Scientist: The target is a heavy metal transport/detoxification protein from Thermodesulfobium, possibly just one domain of it. The site spans helices and neighbouring loops, and the binder is an antibody Fv.

Target: MKVYVSGMTCMHCKMTVERLFSQIDGVEKVEVDLTTGIVNVKSSKNISKEVLEKSLEDTAYKVEKVEY

Starting binder: VH: QVQLVQSGAEVKKPGASVKVSCKASGYNFTTYFMNWVRQAPGQGLEWMGLIDPLSGKPNYAQKLQGRVTMTTDTSTSTAYMELRSLRSDDTAVYYCARGLQFEPLSYWGQGTLVTVSS VL: DIQMTQSPSSLSASVGDRVTITCKASQNVGSFLGWYQQKPGKAPKRLIYSASILSSGVPSRFSGSGSGTEFTLTISNLQPEDFATYYCQQTDSLPTTFGQGTKLEIK

Structure prediction before any mutation:
């Protein structure tokens, strides 16, 4: 699945989002592309936009869109 | 409802050790780092270090290297900070605080007063 | 290590005033800066993260601005409950470091 995330401008941002998304149940792999703001998520199940938003709630990063 | 509950106040003599506990609830314990911050009476905040509960790897303030040990027990969602060879200038309130590596500390324990006196 | 210097060290103001507290970093920390409020006998409370984002439940009269090396916390329409000590913290690199604190006293 592809997750469009705004506010990621640096390696610190990438590390934070990768850690937070990797802790979501069912997530197997997370890869952040800082150039596009796209986070590629490999998971055993579809992860809802609401779960992804909750994971980022204490950060400057925002989920804009999810493509399954 | 994230909550960090610390062990009670301690009185120690110089040369002793203290171990403060911090029990976490309301979140996935391994997602966030646990930081330890202390505050001497009338003074500012001093970062002591952090531990990553996922890897078990700590990172200590250089001033405290060799005297401090930070550990976690993921089965009880509890973090520990042990400070050895106590001196009178270690008298402070000790806080645990949840955070990420590059983010400010979002939730704090209630603090544990450690008094070191002869 | 990155040193964080707050100014002023203390100030007094009246209810309804607008006050500004500044924090300077010895190196560029981007937007990796937080602000805390601490009342006597209590743990610090996070007000601001990422330099300018209000924590949940923090009144909108609090605002943060800045990036790089200079940051400000502004409190508009000062209330009696706002008397406290305020700290900035850089979170760009380890060791993470705090400013020395600013004590705000209400006249």
């Amino acid at each position: 699945m592809k997750v469009y995330v705004s506010g990621m401008t640096c390696m610190h941002c990438k590390m934070t989002v990768e850690r937070l998304f990797s802790q979501i149940d069912g997530v197997e792999k997370v890869e952040v592309d800082l150039t596009t703001g796209i986070v590629n998520v490999k998971s055993s199940k579809n992860i809802s936009k609401e779960v992804l938003e909750k994971s980022l709630e204490d950060t400057a990063y925002k989920v804009e869109k999810v493509e399954y | 409802q994230v909550q960090l509950v610390q062990s009670g106040a301690e009185v120690k003599k110089p040369g002793a050790s203290v171990k403060v506990s911090c029990k976490a609830s309301g979140y996935n314990f391994t997602t966030y780092f646990m930081n330890w911050v202390r505050q001497a009476p009338g003074q500012g905040l001093e970062w002591m270090g952090l531990i990553d509960p996922l890897s078990g790897k700590p990172n200590y303030a250089q001033k405290l290297q060799g005297r401090v040990t930070m550990t976690t027990d993921t089965s009880t969602s509890t973090a520990y900070m042990e400070l050895r060879s106590l001196r009178s200038d270690d008298t402070a309130v000790y806080y645990c605080a949840r955070g990420l590596q590059f983010e400010p500390l979002s939730y704090w324990g209630q603090g544990t007063l450690v008094t070191v006196s002869s | 290590d990155i040193q964080m210097t707050q100014s002023p060290s203390s100030l007094s103001a009246s209810v309804g005033d607008r006050v500004t507290i500044t924090c300077k970093a010895s190196q560029n920390v981007g937007s990796f800066l937080g602000w805390y409020q601490q009342k006597p006998g209590k743990a610090p409370k996070r007000l601001i993260y990422s330099a300018s984002i209000l924590s949940s439940g923090v009144p909108s009269r609090f605002s943060g601005s800045g990036s790089g090396t200079e940051f400000t916390l502004t409190i508009s329409n000062l209330q009696p409950e706002d008397f406290a000590t305020y700290y900035c913290q850089q979170t760009d690199s380890l060791p993470t470091t705090f400013g020395q604190g600013t004590k705000l006293e209400i006249k």

Colleague: All structures and binding effects here are computed, not measured. Numbering runs sequentially along each chain. HC and LC mark the binder's heavy and light chains, and other residues are the target's. Each candidate is built on the running best and compared with it.

Scientist: What about HC threonine 30 to aspartate with HC phenylalanine 102 to leucine?

Colleague: Predicted affinity falls sharply, and no reliable pose emerges. HC Thr30 in CDR-H1 normally hydrogen-bonds to Gln23 and, through its backbone, Arg19, while HC Phe102 in CDR-H3 rests against His12 and Met15. Either swap could be responsible.

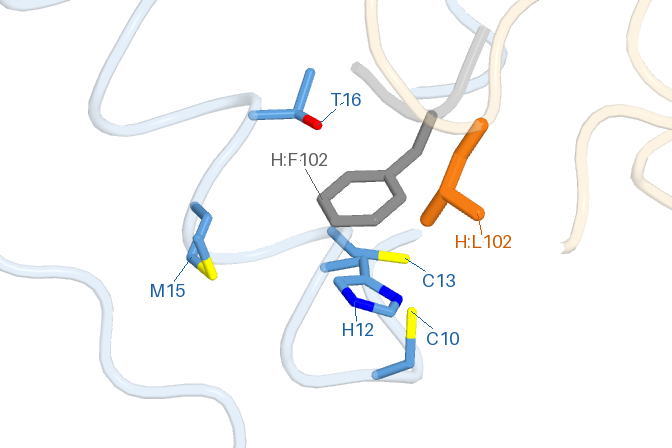
HC phenylalanine 102 to leucine near His12 and Met15, with the old side chain gray, the new one orange and target residues blue. These views use one predicted model apiece and draw its polar contacts as dashes; some don't hold up in repeat predictions, and the text doesn't count them.

Scientist: And HC serine 106 to isoleucine?

Colleague: It is predicted to be harmful. Both side chains only graze Asp58 from CDR-H3, but the salt bridge between framework LC Arg46 and Asp58 disappears. A branched, nonpolar group may disturb this charged pocket.

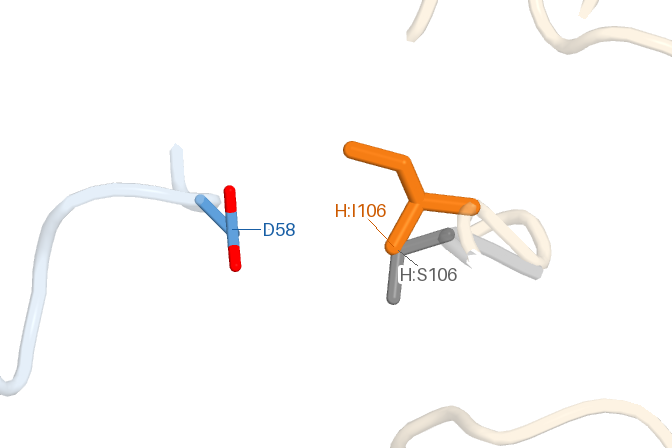
HC serine 106 to isoleucine beside Asp58.

Scientist: How does HC aspartate 52 to threonine fare?

Colleague: It is predicted to be very harmful, leaving no dependable pose. HC Asp52 in CDR-H2 forms a salt bridge with Arg19, which neutral threonine cannot replace. That charge pair is probably an anchor.

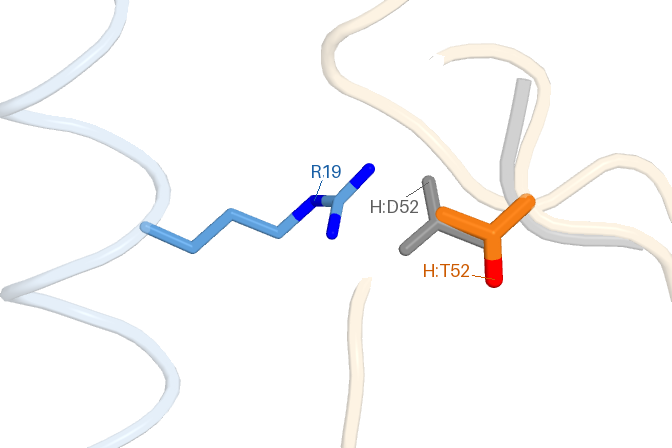
HC aspartate 52 to threonine near Arg19, overlaid on the earlier design's pose.

Scientist: What does HC asparagine 28 to arginine do?

Colleague: Predicted affinity rises, and this becomes the running best. Asparagine only brushes Gln23 from CDR-H1, whereas the longer arginine hydrogen-bonds to its backbone. HC Thr30 and HC Thr31 also gain backbone hydrogen bonds to Gln23, though HC Thr31 stops packing there. The extra reach plausibly secures this edge.

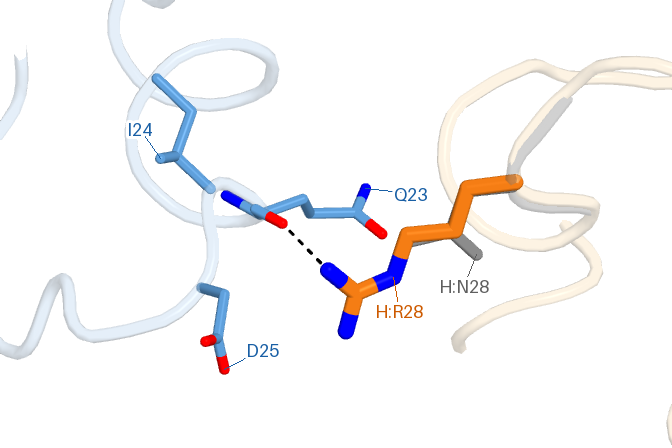
HC asparagine 28 to arginine near Gln23, Ile24 and Asp25.

Scientist: Take HC methionine 34 to isoleucine with LC serine 31 to arginine.

Colleague: The pair is predicted to be helpful and joins the running best. LC Arg31 in CDR-L1 hydrogen-bonds to Tyr61, where serine has no stable contact. HC Thr31 packs against Gln23 again, while the recently gained threonine backbone bonds vanish. HC position 34 makes no lasting target contact either way, but could shape CDR-H1, so the credit stays undivided.

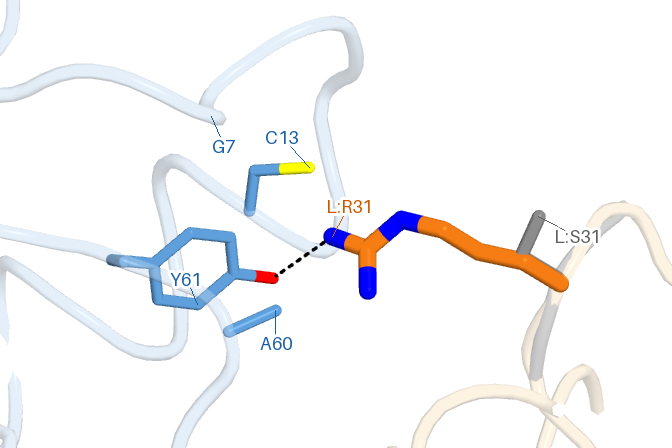
LC serine 31 to arginine near Ala60 and Tyr61.

Scientist: What about LC leucine 94 to tyrosine?

Colleague: Predicted affinity falls. Neither residue consistently reaches the target from CDR-L3, so the contacts offer no explanation.

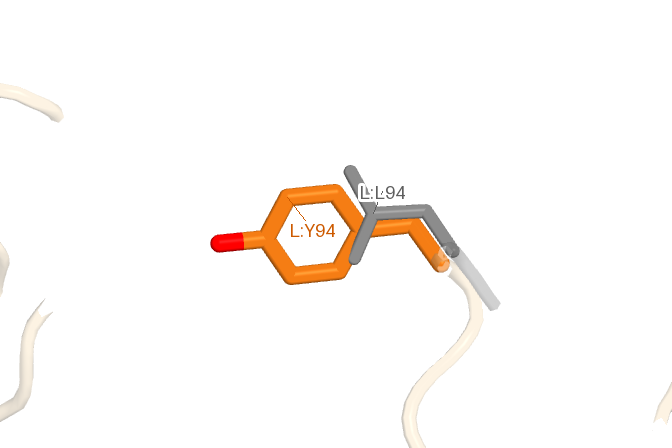
LC leucine 94 to tyrosine, with no target residue close enough to draw.

Scientist: And HC phenylalanine 102 to tyrosine with LC serine 50 to aspartate?

Colleague: Together they are predicted to be harmful. The tyrosine still lies against His12 and Met15. In CDR-L2, the aspartate turns a glancing contact with Ala60 into packing and a hydrogen bond to its backbone. However, HC Tyr32 loses its packing on Leu20, which may outweigh that gain.

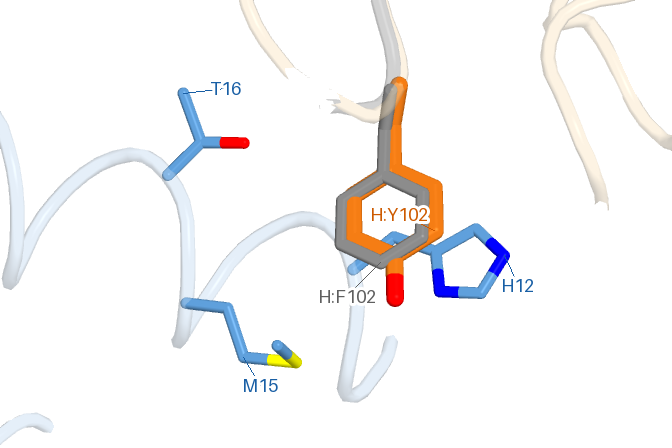
HC phenylalanine 102 to tyrosine near His12, Met15 and Thr16.

Scientist: How about HC leucine 54 to phenylalanine with LC aspartate 92 to glutamate?

Colleague: They are predicted to be harmless but bring no gain, so the running best stands. In CDR-H2, phenylalanine skims Arg19 and Gln23 just as leucine does. In CDR-L3, glutamate keeps aspartate's backbone and side-chain hydrogen bonds to His12 and adds packing, so either acid seems to fit.

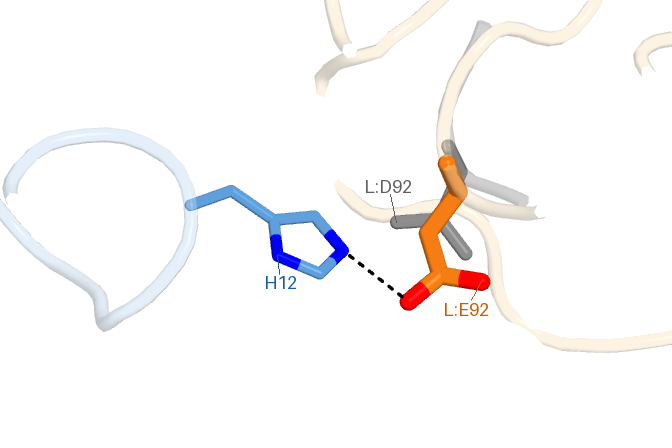
LC aspartate 92 to glutamate beside His12.

Scientist: What happens with HC leucine 100 to alanine and HC glutamine 101 to leucine?

Colleague: Predicted affinity rises, and both CDR-H3 swaps enter the running best. Alanine gives up the packing on Leu20. Next door, where glutamine hardly meets Met15, leucine packs against it and forms a backbone hydrogen bond to Thr16. HC Glu103 now packs on Thr59, and HC Ser106 hydrogen-bonds to Asp58. Moving the nonpolar bulk toward methionine may seat the loop better, though neither swap is tested alone.

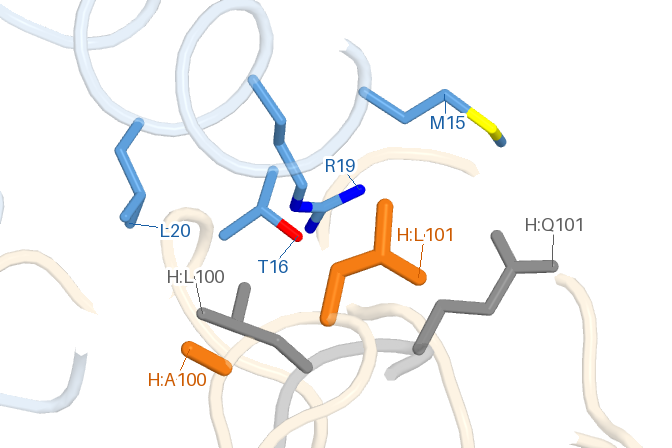
HC leucine 100 to alanine and HC glutamine 101 to leucine near Met15, Thr16 and Leu20.

Scientist: Consider LC glycine 30 to tyrosine with LC serine 55 to alanine.

Colleague: This candidate is predicted to be harmful. These CDR-L1 and CDR-L2 positions have no stable target contact before or after, leaving the cause unclear.

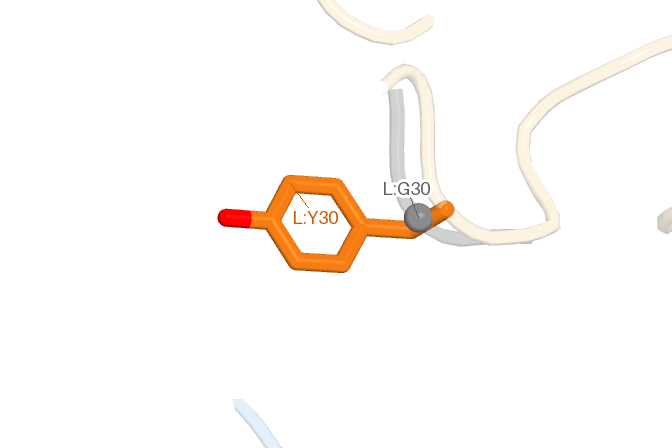
LC glycine 30 to tyrosine, with no target residue within drawing range.

Scientist: What about HC arginine 98 to leucine with HC glutamate 103 to aspartate?

Colleague: Predicted affinity falls steeply, with no convincing pose. In CDR-H3, leucine removes the charge that pairs with Asp58, and aspartate shortens the side chain resting on Thr59. The lost salt bridge is a natural suspect, but the effects cannot be separated.

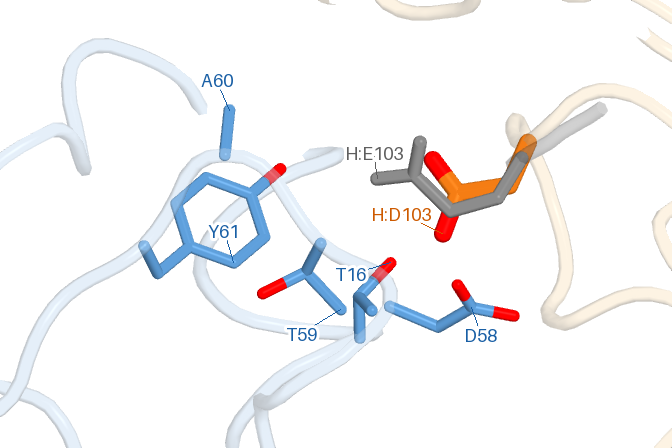
HC glutamate 103 to aspartate near Asp58, Thr59 and Tyr61.

Scientist: And HC glutamate 103 to serine with LC phenylalanine 32 to tyrosine?

Colleague: That combination is predicted to be very harmful. Small serine loses the packing on Thr59 and merely brushes Asp58. The tyrosine, in CDR-L1, keeps phenylalanine's contacts with Cys10 and His12. The visible loss is in CDR-H3, although either swap may contribute.

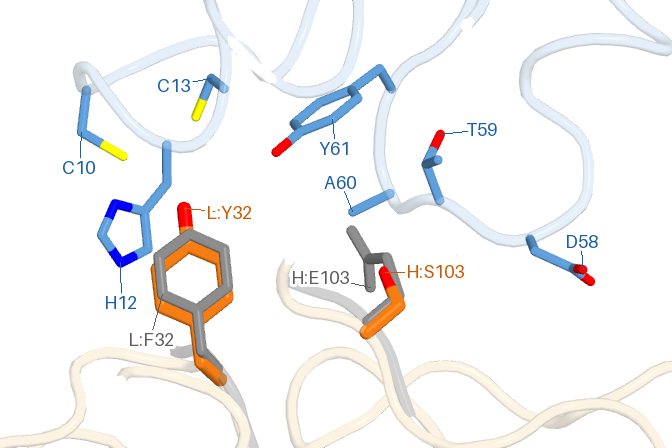
HC glutamate 103 to serine and LC phenylalanine 32 to tyrosine near Cys10, His12, Asp58 and Thr59.

Scientist: How do HC phenylalanine 33 to asparagine and LC phenylalanine 32 to proline fare?

Colleague: Predicted affinity falls heavily, and the pose becomes uncertain. The swaps remove the CDR-H1 ring lying against Arg19 and the CDR-L1 ring covering Cys10 and His12. Neither replacement offers a broad, flat face, and proline may also distort its loop.

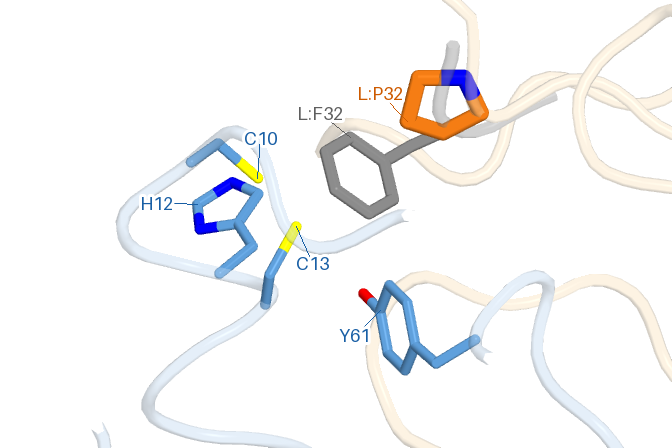
LC phenylalanine 32 to proline near Cys10 and His12.

Scientist: What does LC glycine 30 to tyrosine do alone?

Colleague: It is predicted to be very harmful, more so than alongside LC serine 55 to alanine. There is still no lasting target contact to explain it. Perhaps CDR-L1 needs glycine's backbone freedom.

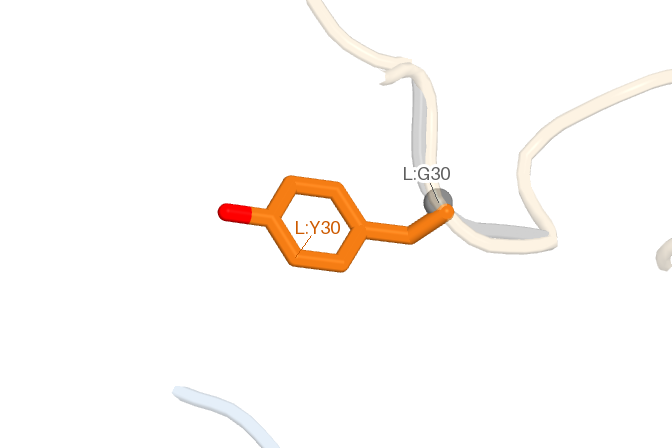
LC glycine 30 to tyrosine as a single swap, with no target residue near enough to show.

Scientist: Take LC phenylalanine 32 to leucine with LC tyrosine 49 to phenylalanine.

Colleague: Predicted affinity falls a long way. Leucine still meets His12 but loses Cys10. At framework LC position 49, the ring stays against Asp58 and Thr59 without its hydroxyl. Reduced coverage of Cys10 could explain the result, though the hydroxyl may matter too.

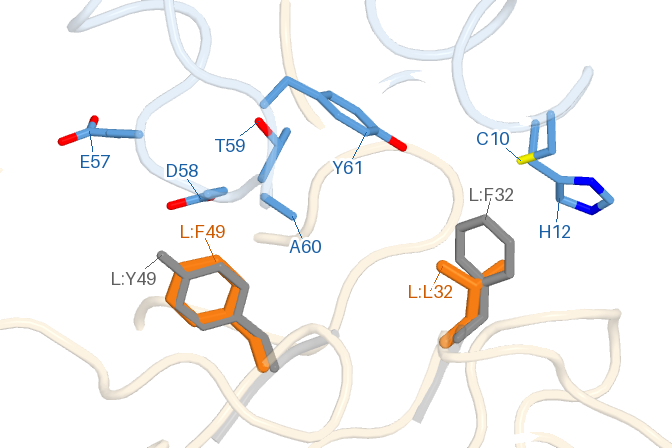
LC phenylalanine 32 to leucine and LC tyrosine 49 to phenylalanine near Cys10, His12, Asp58 and Thr59.

Scientist: What about HC glutamate 103 to phenylalanine with HC serine 106 to threonine?

Colleague: These are predicted to be very harmful. The ring extends packing from Thr59 to Ala60 and Tyr61, and threonine keeps the Asp58 hydrogen bond while adding packing. HC Tyr32 gains contacts with Ser55 and Asp58, and LC Tyr49 trades Asp58 for Ala60. But HC Arg28 stops packing on Gln23, and the LC Arg46 salt bridge to Asp58 breaks, as with isoleucine at HC position 106. Extra packing apparently cannot compensate.

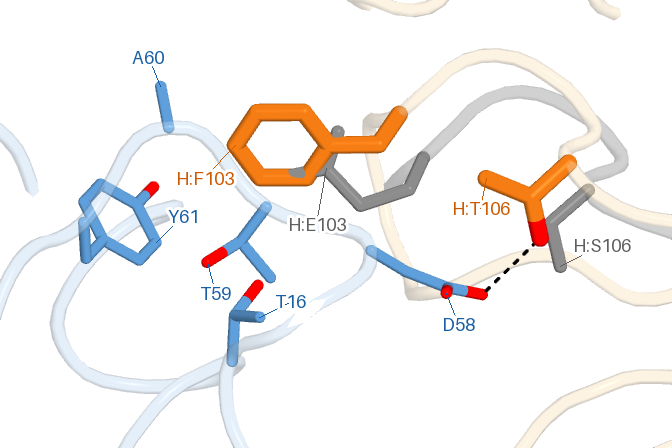
HC glutamate 103 to phenylalanine and HC serine 106 to threonine near Asp58, Thr59, Ala60 and Tyr61.

Scientist: And HC glycine 99 to alanine with HC serine 106 to aspartate?

Colleague: Predicted affinity falls drastically, and no trustworthy pose remains. Aspartate puts a negative charge where serine hydrogen-bonds to Asp58, inviting repulsion. HC Gly99 has no stable target contact, but alanine might strain CDR-H3.

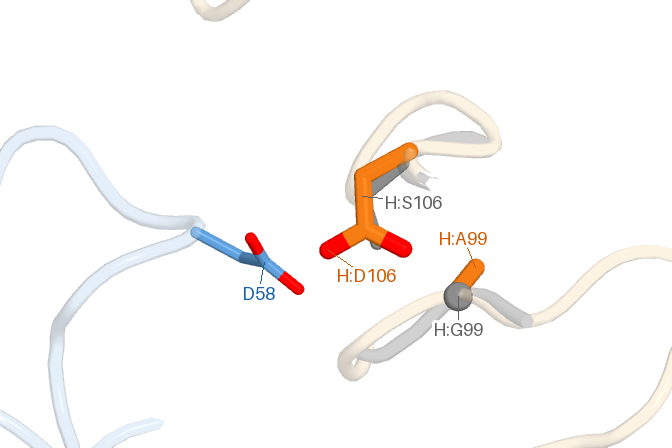
HC glycine 99 to alanine and HC serine 106 to aspartate near Asp58, overlaid on the earlier design's pose.

Scientist: How does LC phenylalanine 32 to tyrosine fare alone?

Colleague: It is predicted to be harmful. The ring keeps Cys10 and His12 and gains a hydrogen bond to Tyr61, so the contacts don't explain the decline. The penalty is milder than with HC glutamate 103 to serine included, suggesting that swap carries its own cost.

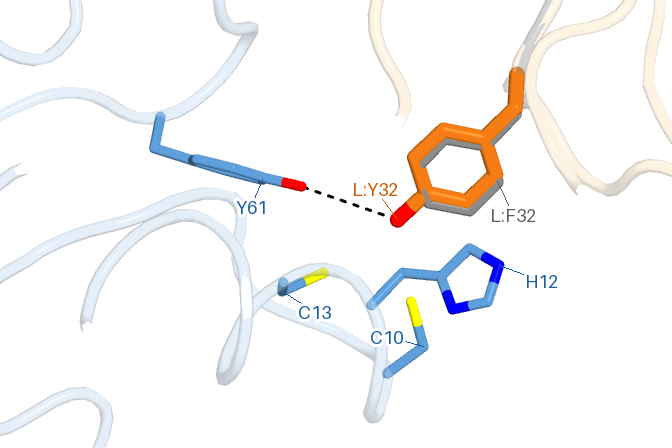
LC phenylalanine 32 to tyrosine near Cys10, His12 and Tyr61.

Scientist: Which design is best overall?

Colleague: The one carrying HC Arg28, HC Ile34, HC Ala100, HC Leu101 and LC Arg31. Its predicted affinity is far above the start's, and its modelled interface is confident, although the LC Arg31 bond to Tyr61 is no longer evident.

Final binder: VH: QVQLVQSGAEVKKPGASVKVSCKASGYRFTTYFINWVRQAPGQGLEWMGLIDPLSGKPNYAQKLQGRVTMTTDTSTSTAYMELRSLRSDDTAVYYCARGALFEPLSYWGQGTLVTVSS VL: DIQMTQSPSSLSASVGDRVTITCKASQNVGRFLGWYQQKPGKAPKRLIYSASILSSGVPSRFSGSGSGTEFTLTISNLQPEDFATYYCQQTDSLPTTFGQGTKLEIK

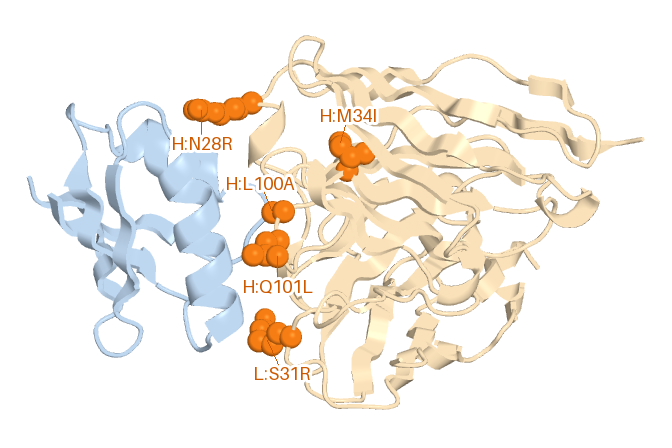
The whole final complex, with the target pale blue, the binder pale orange and side chains that differ from the start as orange spheres.

Scientist: So what does this target want from a binder?

Colleague: The predictions favor opposite charges at its charged anchors: HC Asp52 for Arg19, and HC Arg98 and LC Arg46 for Asp58, with small, polar HC Ser106 alongside. They favor phenylalanines at HC 33 against Arg19, HC 102 against His12 and Met15, and LC 32 against Cys10 and His12, plus HC Tyr32 on Leu20 and LC Tyr49 on Asp58 and Thr59. Gln23 suits long HC Arg28 and polar HC Thr30, Met15 suits nonpolar HC Leu101 with small HC Ala100 beside it, Thr59 suits HC Glu103, and His12 accepts either acid at LC 92. Several of these preferences rest on paired swaps or contacts alone.

The predictions disfavor removing the anchoring charges, putting branched or acidic residues at HC 106, replacing LC Phe32, and placing tyrosine at LC 30 or LC 94. They also argue against adding contacts at the expense of an existing salt bridge.